# Reading a minibinder interface on a DUF2200 protein

The target is a DUF2200 domain-containing protein.

Target sequence: MNTTPKHDEQMAKLTFASVYPHYVTKIEKKGRTKDELHQVIEWLTGFDENKLQELINDKVTFKTFFEKATLNSNAHLIKGVICGYRIEDIQTPLTQQVRYLDKVVDELAKGKKMEKILRSE

Starting binder sequence: NEENDENLTEAEKARFREVVREVILDLAREYGVEANQEALRAILEILKGSGRSALPFVIWILYIIFDDDEDARRGLREIRRRLQ

Structure prediction before any mutation:
């Protein structure tokens, strides 16, 4: 199933802060920590802790969140199915970026080792 | 095409949004997942004026809220059942 520009428009209206608590809950139920979640997000986006907290507090949209990010150069190594989509088949940029994030959060929740989540080639 | 809003009335779009809300809340209660009310409100606002074309977005929401794929798939099946 391919995404359309409408999907990016819908994604662009949602705030990162509205989803962030669900990411925290998902990983904490599996014994991972908020610090590990932030490590994964920071690896993907290039944010430091202060910037990540600022963007959460400011309730920025996913559009603004990823516009301000410097996406990790290895993000393209994030592949597979997440939330019903094969990531490498997603043609709409914002949706693909959000699915990169969803995938690494899912891997954290499923107990994958940090060095495997934080792709290095 | 069921993901196309083109021929849906405002009442049909409102029904879609209501069903999505009902199913998400029912499943959250059933599995003990505490729903973030601010996140739920924000999600429902994004669905305002949308119908089945928002289904991929709804699928994403189900996967975010629930911690395994079977629960998300069950939610999707229930949404489809209530809309038929």
């Amino acid at each position: 199933m391919n995404t359309t520009p409408k999907h990016d428009e819908q994604m662009a209206k949602l705030t990162f802060a509205s989803v962030y608590p669900h990411y925290v809950t998902k990983i904490e139920k599996k014994g991972r920590t908020k610090d590990e979640l932030h490590q994964v997000i920071e690896w993907l986006t290039g944010f430091d802790e202060n910037k990540l907290q600022e963007l959460i507090n400011d309730k920025v949209t996913f559009k603004t969140f990823f516009e301000k990010a410097t996406l990790n150069s290895n993000a393209h190594l994030i592949k597979g199915v997440i939330c019903g989509y094969r990531i490498e088949d997603i043609q709409t940029p914002l949706t693909q970026q959000v699915r990169y994030l969803d995938k690494v959060v899912d891997e954290l929740a499923k107990g994958k080792k940090m060095e495997k989540i934080l792709r290095s080639e | 095409n069921e993901e196309n809003d083109e021929n849906l009335t405002e009442a049909e779009k409102a029904r879609f949004r209501e069903v999505v809300r009902e199913v998400i809340l029912d499943l959250a209660r059933e599995y003990g997942v505490e729903a973030n009310q601010e996140a739920l409100r924000a999600i429902l606002e994004i669905l305002k004026g949308s119908g089945r074309s928002a289904l991929p977005f709804v699928i994403w929401i189900l996967y975010i809220i629930f911690d395994d794929d079977e629960d998300a798939r069950r939610g999707l099946r229930e949404i489809r059942r209530r809309l038929q």

Every structure and binding effect described here is predicted by computation, not measured.

## The binder's third helix

What happens when the small binder residue Ala54 grows into leucine, p.Ala54Leu? Binding is expected to stay about the same. Alanine only grazes target Gln10, and leucine finds no lasting partner. Binder Ser50 and Ser53 gain hydrogen bonds to Gln10, but to no clear benefit. The parent sequence, meaning the best design so far and the basis of each trial, stays as it is.

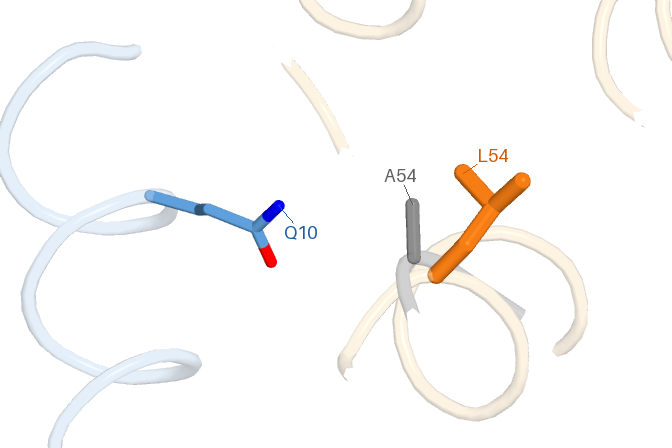
The p.Ala54Leu substitution beside target Gln10, with the old side chain gray, the new one orange and the target residue blue. Dashes in these pictures mark polar contacts in a single prediction; the text follows the consensus of the predictions, so the two can differ.

Can isoleucine stand in for an aromatic residue, as in p.Tyr63Ile? No, this is expected to hurt badly. Binder Tyr63 rests against target Cys83 and makes a backbone hydrogen bond to target Lys26, whereas the variant cannot be placed reliably on the target. A short, branched side chain may lack the ring's reach and flat surface.

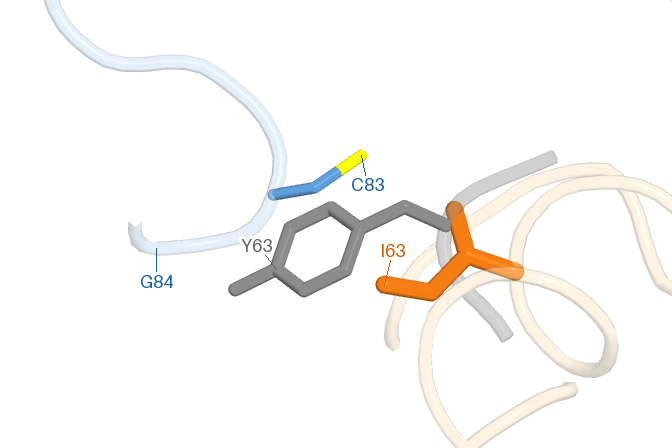
The p.Tyr63Ile substitution with target Cys83 and Gly84.

What about the reverse exchange next door, p.Ile64Tyr? It is expected to hurt. Binder Ile64 nestles against target His22 and Tyr23, and with tyrosine there the binding arrangement becomes uncertain. The ring is probably too large for the space.

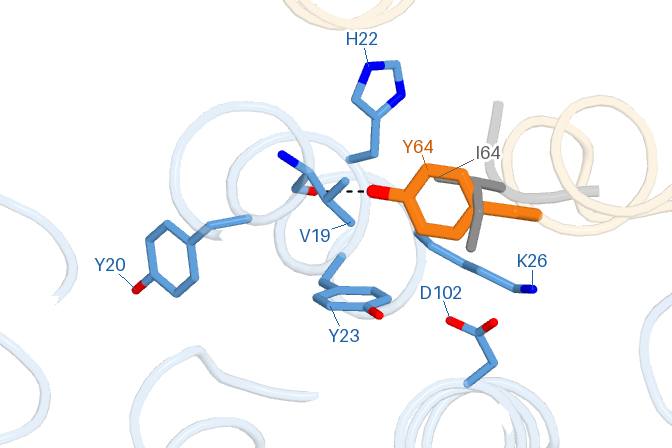
The p.Ile64Tyr substitution among target Val19, His22, Tyr23 and Lys26.

Does it matter if proline gives way to valine in p.Pro56Val? Little change is expected. Binder Pro56 touches target Met1, His7 and Tyr85, and valine keeps His7 and Tyr85. New contacts nearby, including binder Phe57 with target His7, bring no evident advantage.

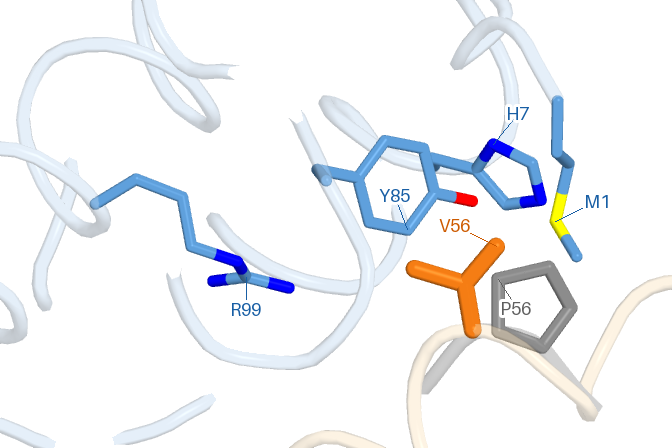
The p.Pro56Val substitution near target Met1, His7, Tyr85 and Arg99.

How does a negative charge fare at binder position 63, with p.Tyr63Glu? The substitution is expected to hurt. No dependable model of the complex emerges to show what replaces tyrosine's contacts with target Cys83 and Lys26. Since both a hydrophobic and a charged replacement do worse, the tyrosine side chain itself seems to matter.

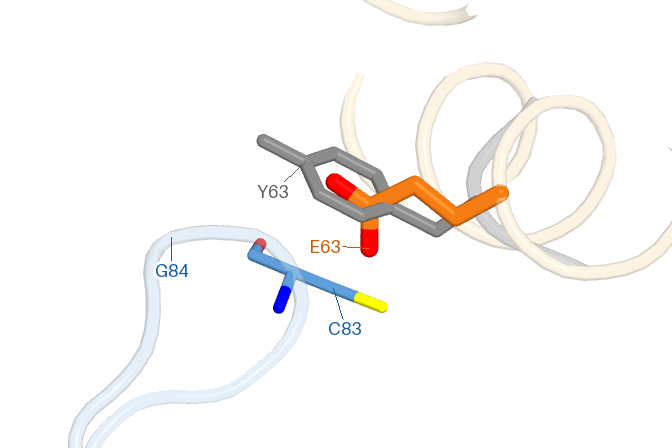
The p.Tyr63Glu substitution with target Cys83 and Gly84.

Suppose a ring becomes a flexible chain, p.Phe57Met: what follows? The expected effect is neutral. Binder Phe57 lies against target Gln10 and Leu14, while methionine meets Gln10 and Met11. Binder Ser53 gains a backbone hydrogen bond to Gln10, and binder Pro56 leaves target Tyr85. Either nonpolar side chain apparently covers this patch adequately.

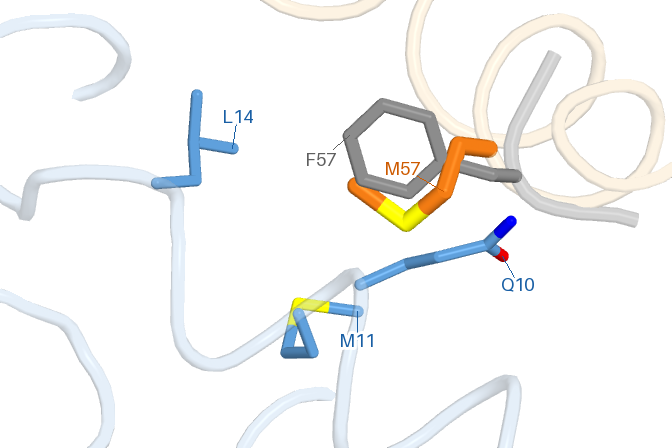
The p.Phe57Met substitution beside target Gln10, Met11 and Leu14.

And if binder position 64 shrinks, through p.Ile64Val? This is expected neither to help nor to hurt. Valine touches target Val19 in place of His22 and Tyr23, which suggests that a compact, branched residue can settle here in more than one way.

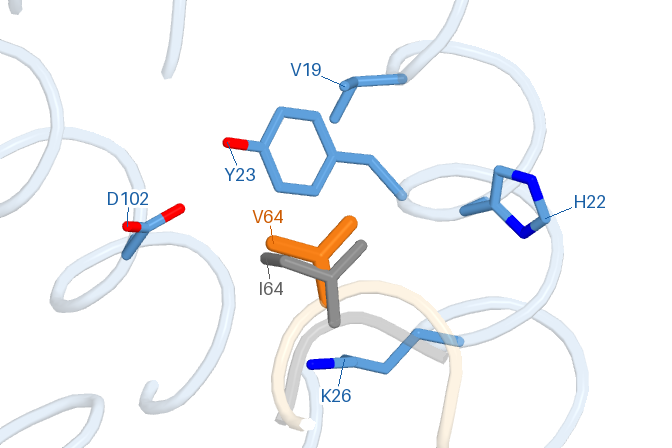
The p.Ile64Val substitution among target Val19, His22 and Tyr23.

## Across the second and third helices

What does removing a charge from the second helix do, in p.Glu38Gln? Predicted binding hardly moves. Binder Glu38 forms a salt bridge with target Lys59, and glutamine holds no stable contact. The bridge may be worth little, as often happens when water competes for both charges.

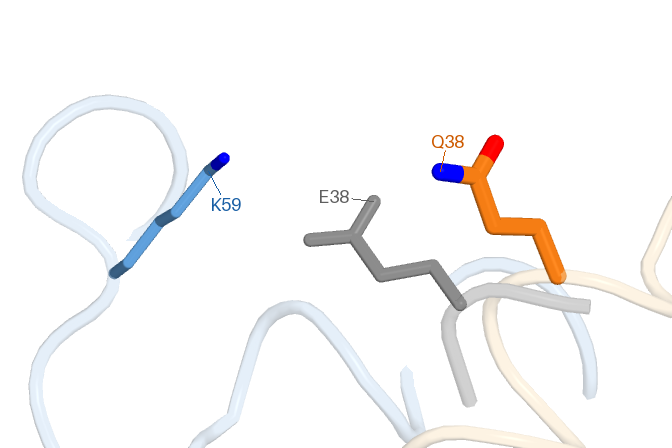
The p.Glu38Gln substitution with target Lys59.

Would a much shorter polar residue, p.Glu38Ser, behave differently? Again, no real difference is expected. Serine gives up the bridge to target Lys59 and finds nothing in its place, so side-chain length seems as dispensable here as charge.

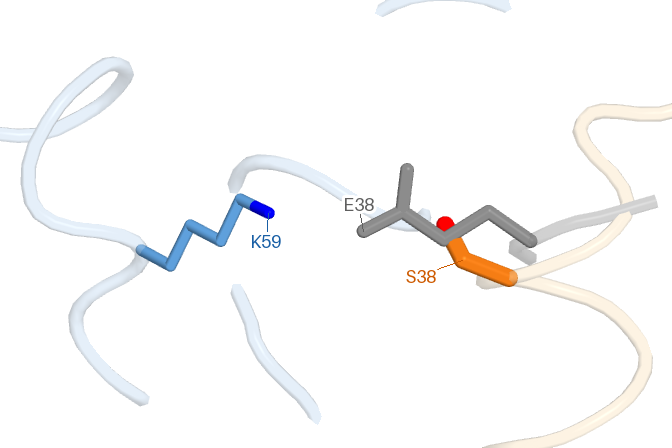
The p.Glu38Ser substitution with target Lys59.

Back on the third helix, what comes of the much bulkier p.Pro56Trp? It is expected to leave binding about level. Tryptophan trades proline's contacts with target Met1 and Tyr85 for Gln10 and Met11, and hydrogen bonds to target His7 and Gln10. Meanwhile binder Trp60 loses target Val19. Gains and losses may cancel, and new hydrogen bonds alone do not guarantee a better design.

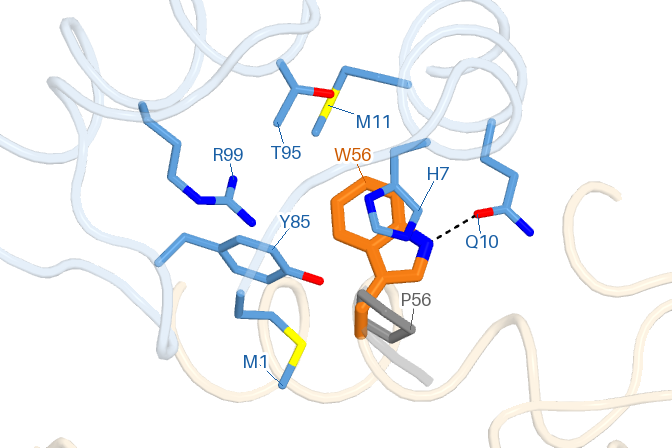
The p.Pro56Trp substitution near target Met1, His7, Gln10, Met11 and Tyr85.

How does binder position 64 take a ring without a hydroxyl, p.Ile64Phe? This is expected to hurt. Isoleucine's fit against target His22 and Tyr23 gives way to a complex that cannot be modelled with confidence. With tyrosine and phenylalanine both worse and valine tolerated, bulk or shape is a likelier cause than polarity.

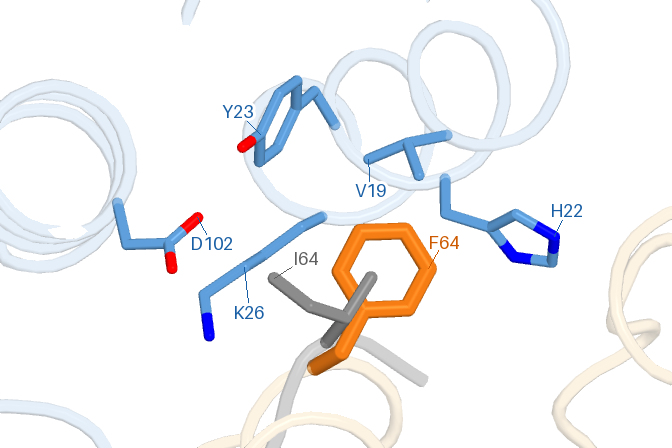
The p.Ile64Phe substitution among target Val19, His22, Tyr23 and Lys26.

Does moving a side-chain branch matter on the second helix, as in p.Ile46Leu? The trial is expected to make little difference. Binder Ile46 sits against target Gln10, Lys13 and Leu14. Leucine lets go of Gln10 but keeps the others, presumably preserving enough hydrophobic contact.

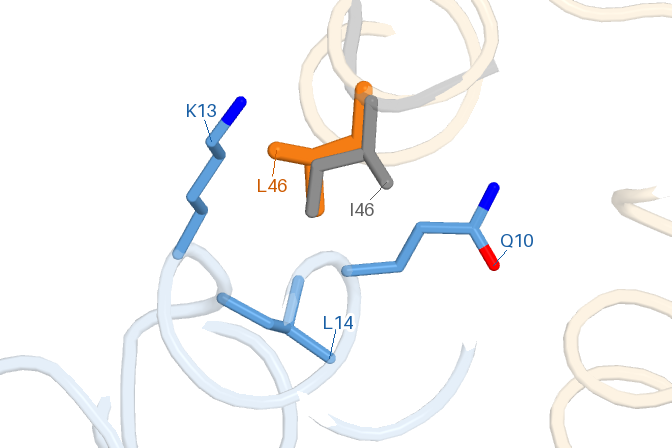
The p.Ile46Leu substitution beside target Gln10, Lys13 and Leu14.

What of a short amide at binder position 38, p.Glu38Asn? Binding is expected to hold steady. Like glutamine and serine, asparagine loses the bridge to target Lys59 and makes no persistent contact. The parent sequence is still the starting binder.

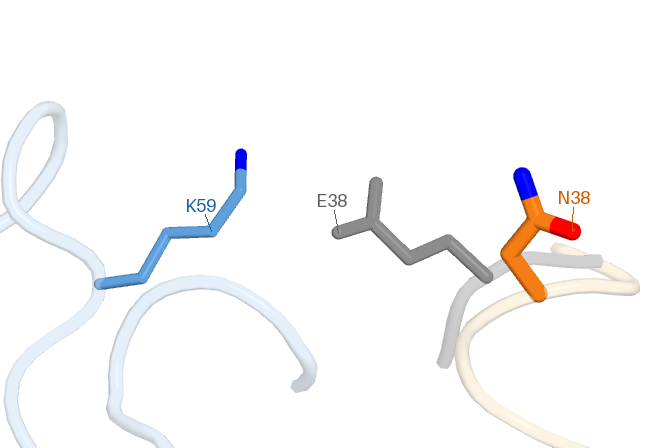
The p.Glu38Asn substitution with target Lys59.

## Around target Ser18 and Cys83

What happens when an alanine on the second helix becomes leucine, p.Ala39Leu? This is expected to help greatly. Binder Ala39 touches only target Ser18, while leucine also reaches target Leu14. Elsewhere, target Val19 changes partner from binder Trp60 to Ile64, and binder Phe66 gains a backbone hydrogen bond to target Lys26. Leucine plausibly fills spare room and adjusts how the binder sits. It joins the parent sequence.

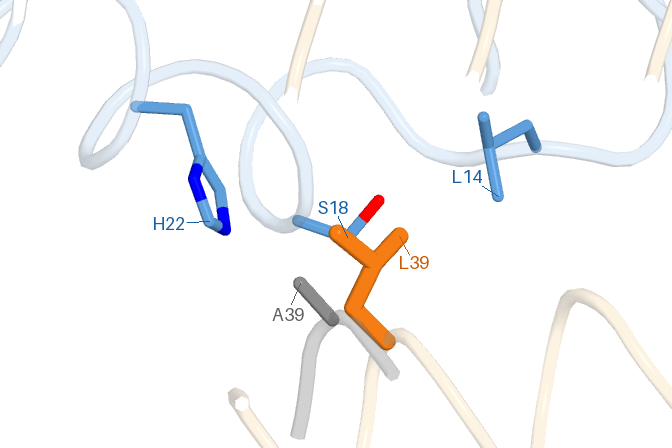
The p.Ala39Leu substitution near target Leu14, Ser18 and His22.

With Leu39 in place, how does a positive charge on the third helix fare, p.Ile59Arg? It is expected to help, and it is carried forward. Binder Ile59 only brushes target Cys83, whereas the longer arginine lies against it. Binder Trp60 leaves Cys83, and both it and binder Tyr63 gain contact with target Asp102. Binder Asp69 also no longer sits close to the like-charged target Asp106. Arginine forms no salt bridge in the model, so the benefit may come from closer packing and reduced repulsion.

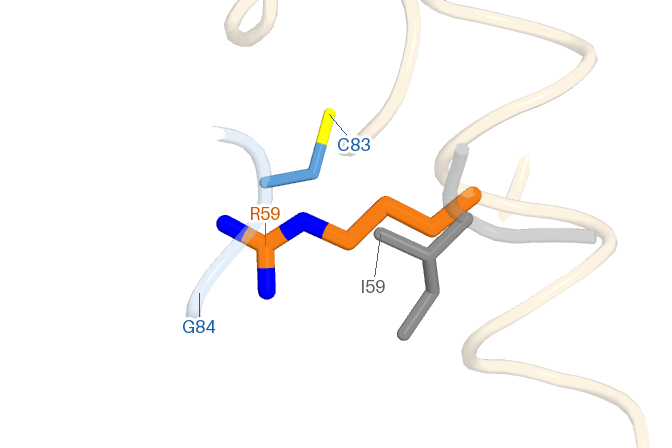
The p.Ile59Arg substitution with target Cys83 and Gly84.

What does an acidic residue do on the second helix, in p.Ala42Glu? This too is expected to help. Binder Ala42 scarcely reaches target Leu14. Glutamate leans on target Thr15 and hydrogen bonds to its backbone and side chain, as well as to target Ser18, while binder Trp60 regains target Val19. A carboxylate is a good acceptor for backbone NH and hydroxyl groups, which likely explains the gain. Glu42 enters the parent sequence.

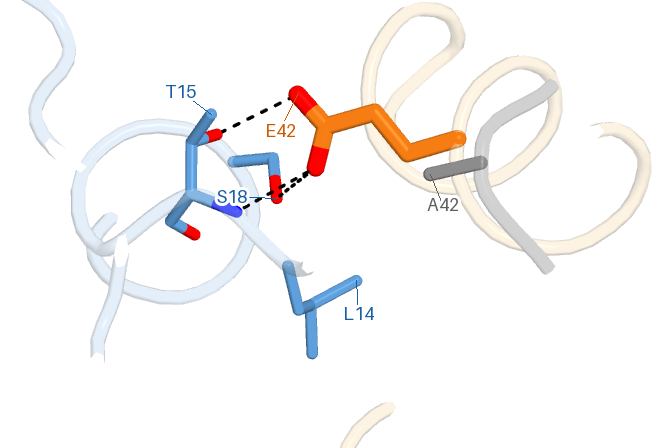
The p.Ala42Glu substitution beside target Leu14, Thr15 and Ser18.

What if that glutamate becomes its neutral amide, p.Glu42Gln? No appreciable change is expected. Glutamine keeps the same contacts with target Thr15 and Ser18, suggesting that reach and hydrogen bonding matter more than charge. The parent sequence retains Glu42.

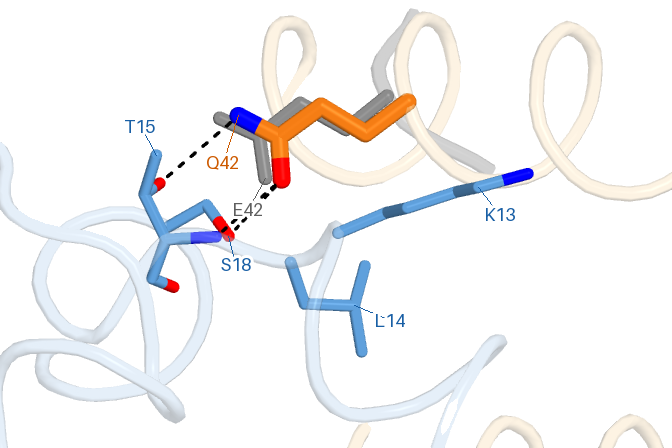
The p.Glu42Gln substitution beside target Lys13, Leu14, Thr15 and Ser18.

## The interface as a whole

The best design combines p.Ala39Leu, p.Ala42Glu and p.Ile59Arg. It is predicted to be far better than the starting binder, and its interface is modelled with confidence.

Its sequence: NEENDENLTEAEKARFREVVREVILDLAREYGVEANQELLREILEILKGSGRSALPFVRWILYIIFDDDEDARRGLREIRRRLQ

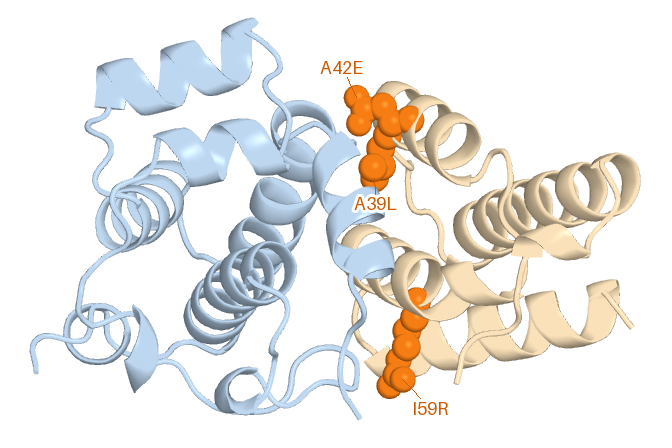
The whole final complex, with the target pale blue, the binder pale orange and side chains that differ from the start as orange spheres.

So what does this target want from a binder? The predictions favor a largely hydrophobic face. Binder Trp60 lies among target Met11, Leu14, Val19, Phe62, Val98 and Arg99 and hydrogen bonds to target Asp102, although no trial tests its replacement. Binder Ile46 and Phe57 cover the area around target Gln10 and Leu14, and they tolerate leucine and methionine, respectively. Binder position 63 does best with tyrosine, and position 64 with a compact isoleucine or valine.

Around that core, the predictions favor longer side chains at particular binder positions: leucine at 39 against target Ser18, glutamate or glutamine at 42 to hydrogen bond with target Thr15 and Ser18, and arginine at 59 alongside target Cys83. Binder positions 38, 54 and 56 appear indifferent to the substitutions tried. The choices to avoid, as far as the predictions go, are isoleucine or glutamate at 63 and an aromatic ring at 64.